Q: What is the target?

A: It is a BlaI/MecI/CopY family transcriptional regulator from Gemmiger formicilis, possibly just one domain of the protein. The binder is a nanobody.

Q: Here are the sequences.

Target: MENTRPFHITKAEDQIMNILWSVKEPLSQQQIVMVASDSGEMTFKERSIFTLLNGLMDKGMVQEAGFVRSGKTYARTFQPTMTRPEWYANAVYNSLDGKEANEFLHILRRLLKEEPTE

Starting nanobody: EVQLQASGGGLVQAGGSLRLSCAASGSIVSINAMAWYRQSPGKERELVAKSGIDYTYYADSVKGRFTISNDAAKNTVDLQMNSLKPEDTAVYYCNAIMLYKSGGKIYLANVWGQGTQVTVSS

Predicted complex (target, then binder):
Amino acid sequence: MENTRPFHITKAEDQIMNILWSVKEPLSQQQIVMVASDSGEMTFKERSIFTLLNGLMDKGMVQEAGFVRSGKTYARTFQPTMTRPEWYANAVYNSLDGKEANEFLHILRRLLKEEPTE
Amino acid sequence: EVQLQASGGGLVQAGGSLRLSCAASGSIVSINAMAWYRQSPGKERELVAKSGIDYTYYADSVKGRFTISNDAAKNTVDLQMNSLKPEDTAVYYCNAIMLYKSGGKIYLANVWGQGTQVTVSS
Repeated sequence: MENTRPFHITKAEDQIMNILWSVKEPLSQQQIVMVASDSGEMTFKERSIFTLLNGLMDKGMVQEAGFVRSGKTYARTFQPTMTRPEWYANAVYNSLDGKEANEFLHILRRLLKEEPTE
Repeated sequence: EVQLQASGGGLVQAGGSLRLSCAASGSIVSINAMAWYRQSPGKERELVAKSGIDYTYYADSVKGRFTISNDAAKNTVDLQMNSLKPEDTAVYYCNAIMLYKSGGKIYLANVWGQGTQVTVSS
């Protein structure tokens, strides 16, 4: 299914992506739910995690990475296909024209720099 | 928009080597994730190797013998297969998650190539 707004995600998908970007290792569905639940601001129903992850995989934002032990069985693990800065850079590139993108870069550089004293 | 074309299959004797290559076509910006799967007659398709940002996975049956890689200059997803065994006989399928440019915008695509046959004789 083609996405008419590339690099757009829902609030629930955003939370999942930020969990995956914050951890250096792939996570299982239950690990993602645990991290989201521990935040105290879970934006999706626990039972929706399978559907949300499948949606993210269809968009190409998430991939299966391997397995971890889960009791007597193994659970699939998931990881992002790009870094968080990479995702935002592509989103900005798609959303802004060339003049706006250059202005965005100047503003961001200014926000990151300390101004010299004089 | 983008497509993957697999090649490099063929007939090889046990103990030999093959290099499978999967060429991406289109305005490719980068290959962000890649995988090879295989399917033997009468069996389900199985994951052979997968690579992404910071993680590479190999099935136990191929670990130490197969290496997944990509060549950004050629936009290919490759699988080097060494010490081949008759049980490696299968149709091999490549998969990649790619950034591509179309109409001035960047898109993310999850693309599958057509299979290439690998036959390992004893």

Where does the nanobody sit?

A: Its CDR2 lies against the target strands carrying Glu64 and Gln79, its CDR1 meets target Thr81 and Glu86, and its CDR3 reaches target Phe7 and the helix bearing Tyr93 and Asn94. Numbering is sequential along each chain, with no antibody scheme. Every structure and binding effect here is computed, not measured.

Q: Each variant is compared with the best design so far, the incumbent, and all edits are to the binder. What does L99Y in CDR3 do?

A: Predicted binding is much weaker. Binder Leu99 only grazes target Phe7, Met82, Glu86 and Asn90, and a rigid aromatic ring may not fit among them. The variant has no reliable placement, so that remains an inference. The starting design stays the incumbent.

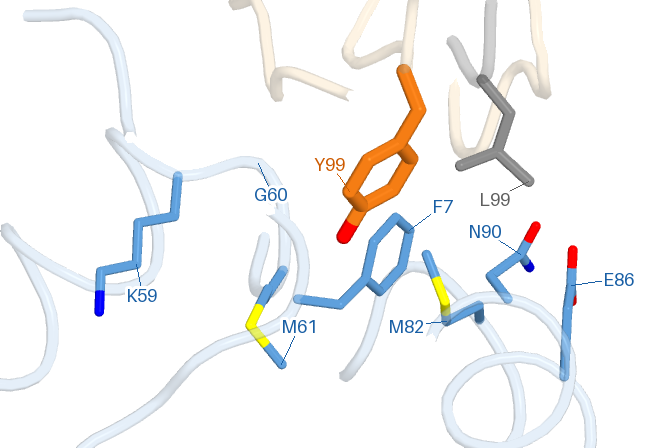
L99Y laid onto the earlier pose near target Phe7, Met82 and Glu86, with the old side chain gray, the new one orange and target residues blue. Here and below, any dashes link polar atoms that lie close in one sampled model; the description keeps to bonds found in a majority of the models.

Q: What about L99V with L108D, both in CDR3?

A: The pair underperforms badly in silico and is dropped. Binder Leu108 rests on target Gly60, Met61 and Met82, where aspartate would put a charge against a largely nonpolar surface. Valine also shortens the reach of position 99. With no trustworthy pose, neither explanation can be checked.

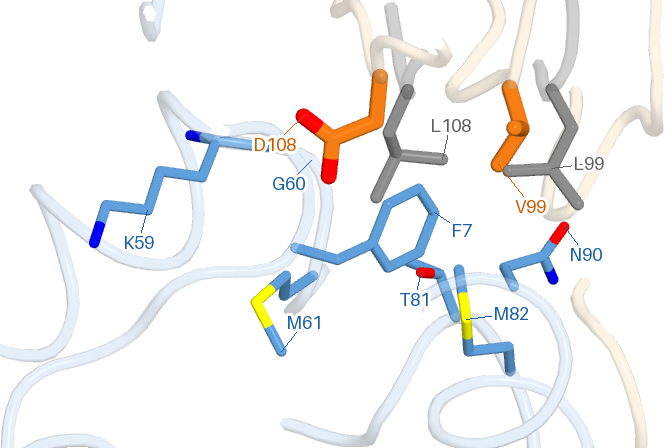
L99V and L108D laid onto the earlier pose near target Phe7, Gly60, Met61 and Met82.

Q: And L108D with Y57L in CDR2?

A: The modelled interaction gets far weaker, so the incumbent stands. Y57L removes the ring that lies on target Gly66, and again no dependable pose emerges. Sharing Asp108 with the previous variant makes that charge a suspect, though it is never tested alone.

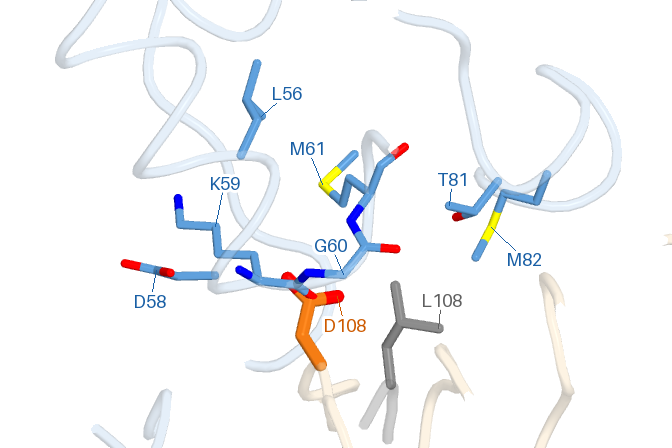
L108D laid onto the earlier pose beside target Asp58, Gly60, Met61 and Met82.

Q: How does L108V fare alone?

A: It outperforms the starting design in silico and becomes the incumbent. Valine keeps target Gly60 and trades Met61 and Met82 for Phe7. Binder Lys105 also settles against target Asn94, while binder Lys50 loses its packing against target Glu64. A compact hydrophobic side chain seems to seat CDR3 better.

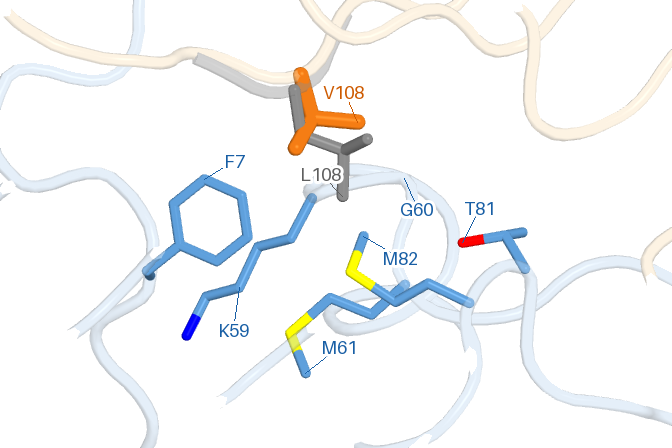
L108V among target Phe7, Gly60, Met61 and Met82.

Q: What happens with K50R and Y55K in CDR2?

A: Predicted binding is stronger, and both edits carry forward. Binder Arg50 keeps the hydrogen bond to the target's Glu64 backbone and adds packing against Gln63. Binder Lys55 retains target Pro26, gives up tyrosine's packing with Ala65 and Gln79, and bonds to Gln79 through its own backbone. Binder Asp54 now meets target Lys24. This variant cannot divide the credit between the edits.

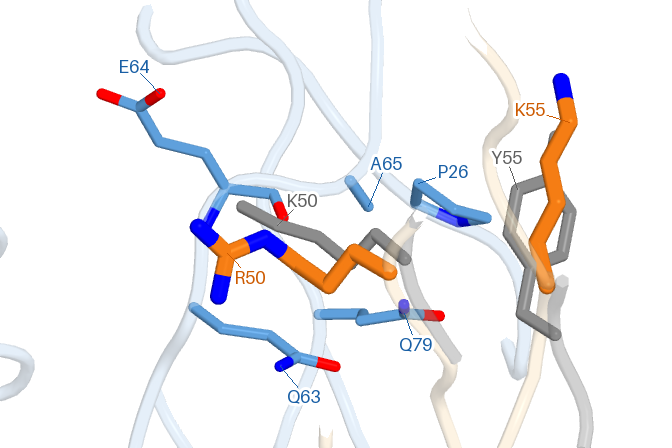
K50R and Y55K beside target Pro26, Gln63, Glu64 and Gln79.

Q: What does G52A do in the same loop?

A: The modelled interaction gets weaker, and Gly52 stays. Like glycine, alanine hardly reaches target Gln63 and Gln79. Binder Arg50 and Ile53 gain some packing, but the contact of binder Asp54 with target Lys24 and the backbone bond of binder Lys55 disappear. Even a methyl group may disturb this loop's shape.

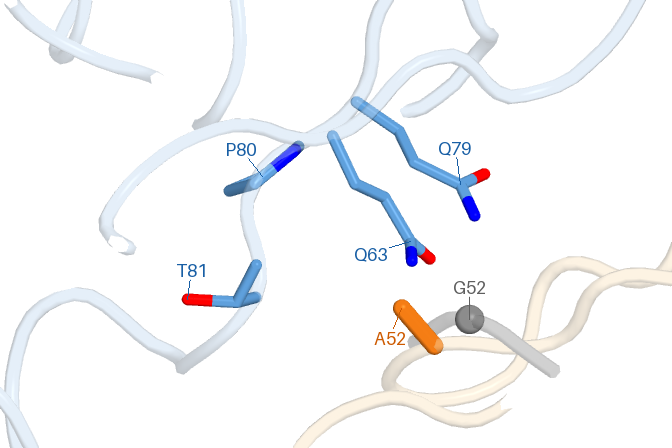
G52A near target Gln63, Gln79, Pro80 and Thr81.

Q: How about A33G in CDR1 with Y107W in CDR3?

A: Together they outperform the incumbent in silico and replace it. Binder Trp107 lies on target Pro6 as tyrosine did, offering a broader ring. Binder Gly33 gives up alanine's contact with target Thr81, and the Lys55 backbone bond goes. Two framework residues join in: Tyr37 hydrogen-bonds to target Glu64, and Leu47 rests on target Ala65. The nanobody may be settling closer to that strand, though neither edit can be credited alone.

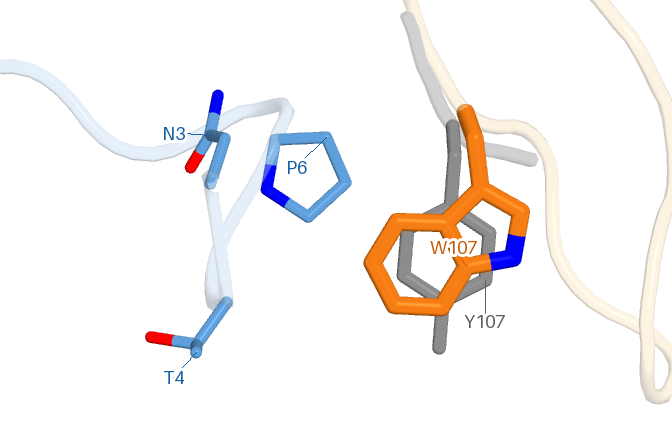
Y107W beside target Asn3, Thr4 and Pro6.

Q: What comes of G33T in CDR1 with L99R in CDR3?

A: Predicted binding is much weaker, and neither is kept. Binder Arg99 forms a salt bridge with target Glu86 in place of leucine's packing against Met82, while binder Thr33 only brushes target Gln63. Binder Ser30 loses its hydrogen bond to Glu86, and binder Asn32 and Leu47 lose packing. The salt bridge may compete with CDR1 for that glutamate, but threonine could also contribute.

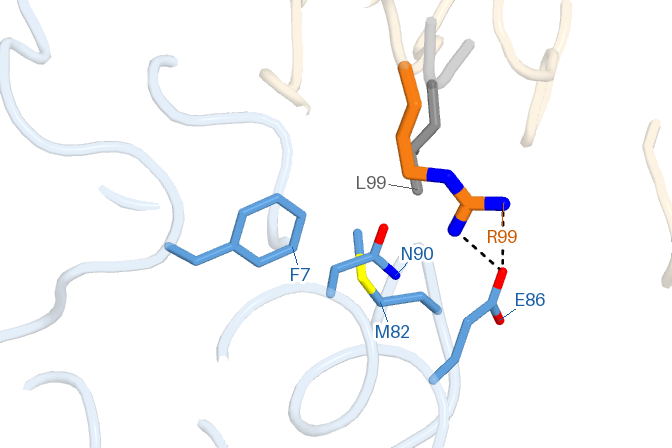
L99R among target Phe7, Met82, Glu86 and Asn90.

Q: And G52R in CDR2 with G104Q in CDR3?

A: This variant underperforms in silico and is set aside. Binder Arg52 reaches target Pro26 and Gln79, but its neighbour Ile53 comes off target Met82 and Thr83, and binder Leu47 leaves target Ala65. Binder Gln104, like glycine, scarcely meets target Tyr93. A side chain at 52 again seems to unsettle its neighbours, although the edits are not separated.

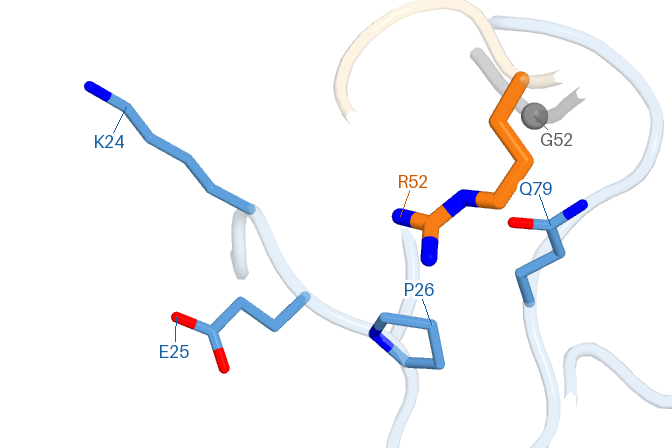
G52R near target Lys24, Glu25, Pro26 and Gln79.

Q: What if R50K restores the original lysine?

A: The modelled interaction gets weaker, so Arg50 remains. Lysine makes the same contacts with target Gln63 and the Glu64 backbone. The losses lie elsewhere: binder Tyr37 and Lys105 lose hydrogen bonds to target Glu64 and Asn94, and binder Leu47 leaves target Ala65. Arginine's broad, flat tip may steady the wider interface in a way that charge alone does not.

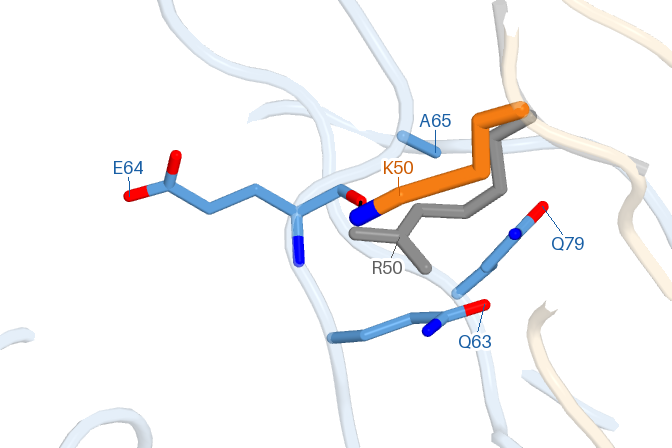
R50K beside target Gln63, Glu64 and Ala65.

Q: How do Y57L in CDR2 and I97V in CDR3 fare?

A: Predicted binding is weaker, and both are dropped. Binder Leu57 keeps target Ala65 but no longer covers Gly66, while binder Val97 keeps target Thr81 and adds Gly60. Glycine leaves a strand's backbone exposed, which suits a flat ring, so losing tyrosine is a plausible but unisolated cause.

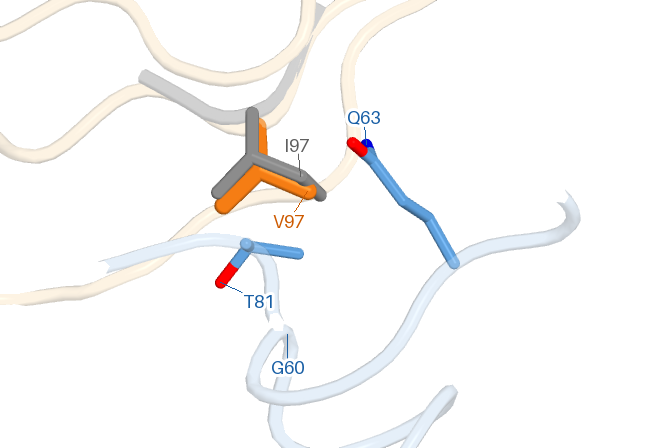
I97V near target Gly60, Gln63 and Thr81.

Q: What about G33Y in CDR1 with G104W in CDR3?

A: They underperform in silico, leaving the incumbent in place. Binder Tyr33 packs against target Gln63 and bonds to the Glu64 backbone, the very contacts that binder Arg50 loses as it shifts to target Ala65. Binder Ser30 lets go of target Glu86, and binder Trp104 hardly meets target Tyr93. Tyrosine appears to displace a useful residue, though tryptophan may carry its own cost.

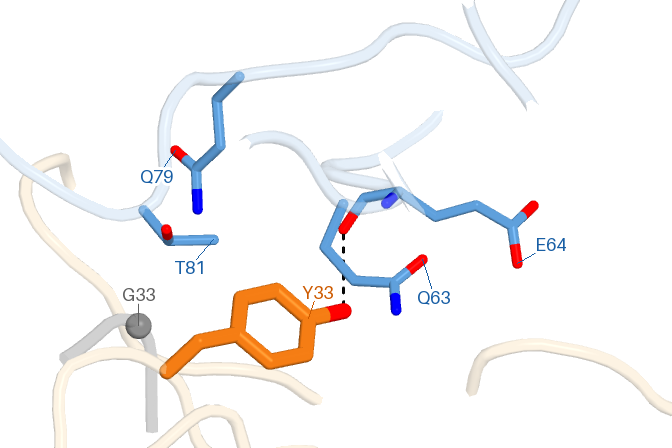
G33Y near target Gln63, Glu64, Gln79 and Thr81.

Q: And V29S in CDR1 with V108F in CDR3?

A: The modelled interaction gets weaker, and neither carries forward. Binder Phe108 keeps target Gly60 but leaves Phe7 for Asp58 and Lys59, perhaps because the ring is too large for valine's spot. Binder Ser29 loses valine's faint touch on target Asn90, and binder Asn32 loses its bond to target Glu86. Either edit could be responsible.

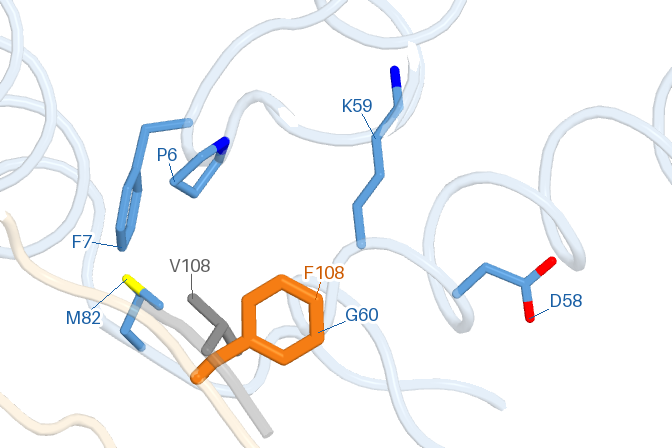
V108F among target Phe7, Asp58, Lys59 and Gly60.

Q: What does R50K do alongside W107E in CDR3?

A: The variant falls far short in silico and is discarded. It has no reliable pose to inspect. R50K alone costs less, which suggests further harm from replacing the ring on target Pro6 with a charged glutamate.

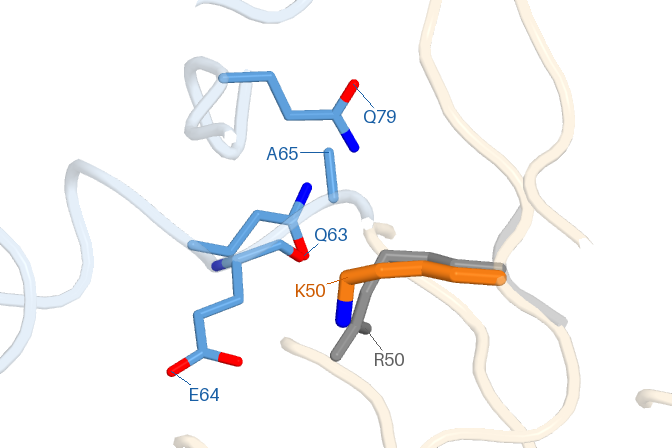
R50K near target Gln63, Glu64, Ala65 and Gln79.

Q: How does L99M in CDR3 compare?

A: Predicted binding is weaker, so Leu99 stays. Methionine keeps target Met82 and adds Phe7 and Glu86, so the contacts do not explain the result. Leucine's branched, less flexible shape may simply fit better.

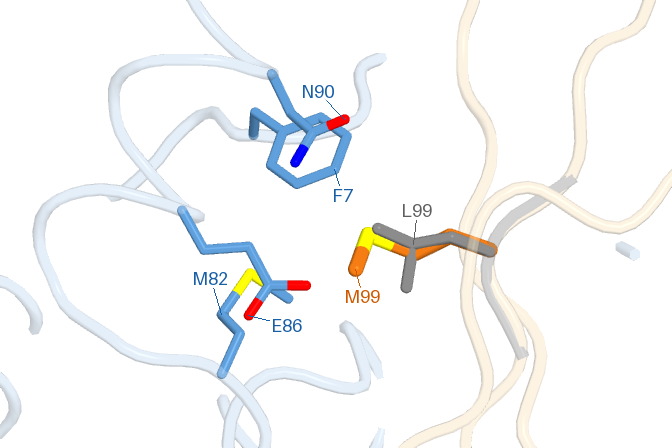
L99M among target Phe7, Met82, Glu86 and Asn90.

Q: What about V29L in CDR1 with G52I in CDR2?

A: The modelled interaction gets much weaker, and the incumbent holds. Binder Ile52 packs against target Gln63, Gln79 and Thr81 and makes a backbone bond to Gln79, while binder Leu29 finds no lasting contact. Despite other gains nearby, binder Ser30, Leu47 and Ile53 lose target Glu86, Ala65 and Pro80, respectively. This fits a need for glycine at 52, though V29L may share the cost.

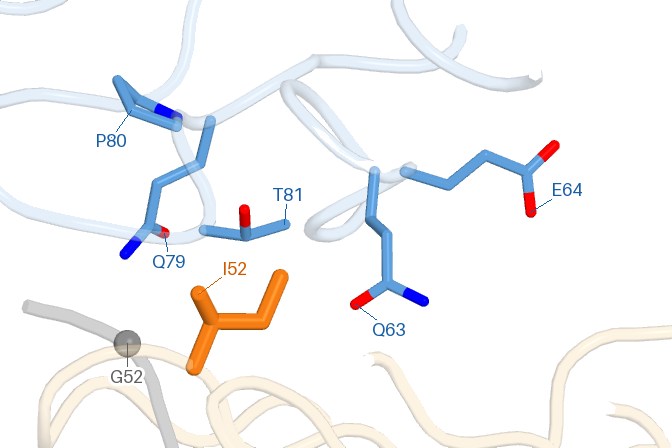
G52I among target Gln63, Gln79, Pro80 and Thr81.

Q: And N32H in CDR1 with G104Y in CDR3?

A: Predicted binding is essentially unchanged, so the incumbent is retained. Binder His32 keeps asparagine's packing and hydrogen bond with target Thr81, and trades the Glu86 bond for packing against Met82. Binder Tyr104 only skims target Tyr93. Binder Ile97 gains target Gly60, while binder Ser30 and Lys105 lose hydrogen bonds. Gains and losses may roughly cancel.

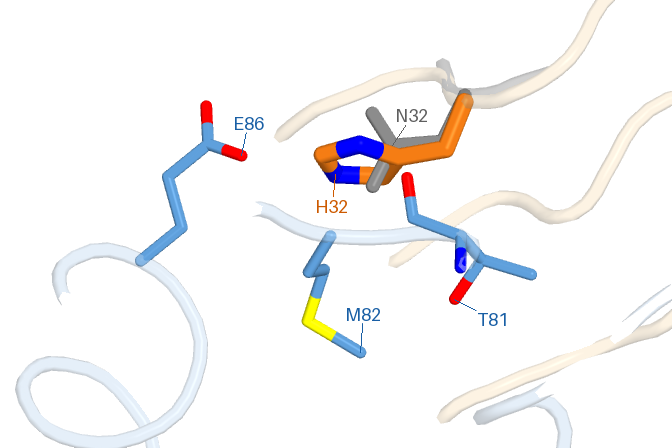
N32H beside target Thr81, Met82 and Glu86.

Q: Which design comes out best overall?

A: The one carrying A33G, K50R, Y55K, Y107W and L108V. Its predicted binding is far stronger than the start's, and its interface is modelled with confidence.

Final nanobody: EVQLQASGGGLVQAGGSLRLSCAASGSIVSINGMAWYRQSPGKERELVARSGIDKTYYADSVKGRFTISNDAAKNTVDLQMNSLKPEDTAVYYCNAIMLYKSGGKIWVANVWGQGTQVTVSS

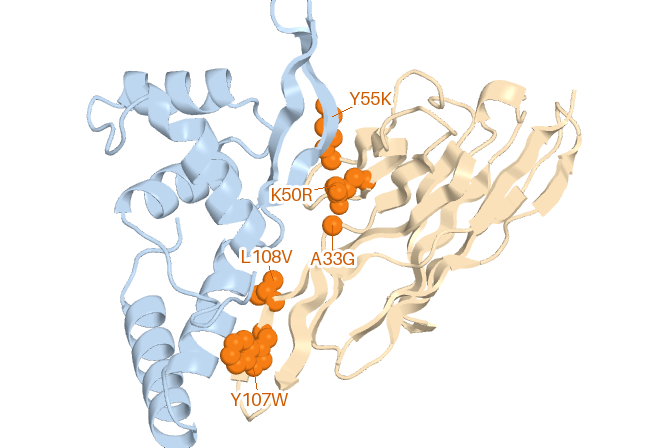
The whole final complex, with the target pale blue, the binder pale orange and side chains that differ from the start as orange spheres.

Q: What does this target want from a binder?

A: Along the target strand from Gln63 to Gly66, the predictions favor binder Arg50 over lysine, flanked by framework Tyr37 and Leu47 and the ring of Tyr57. Around target Pro80 to Glu86, the favored design uses hydrophobic Ile53, Ile97 and Leu99, with hydrogen bonds from Ser30 and Asn32, where histidine appears tolerable. Binder Asp54 and Lys55 meet target Lys24 and Pro26.

In CDR3, the predictions favor an aromatic ring at 107 over target Pro6 and a compact valine at 108 against target Phe7 and Gly60. Binder Lys101, Lys105 and Ile106 hold target Tyr93 and Asn94, though they are never varied.

The predictions disfavor side chains at binder position 52 and replacements for Leu99. They also point away from bulk at 33 or 108 and acidic residues at 107 or 108, though that evidence comes from paired edits. A new contact is not expected to strengthen binding if it unseats the ones around it.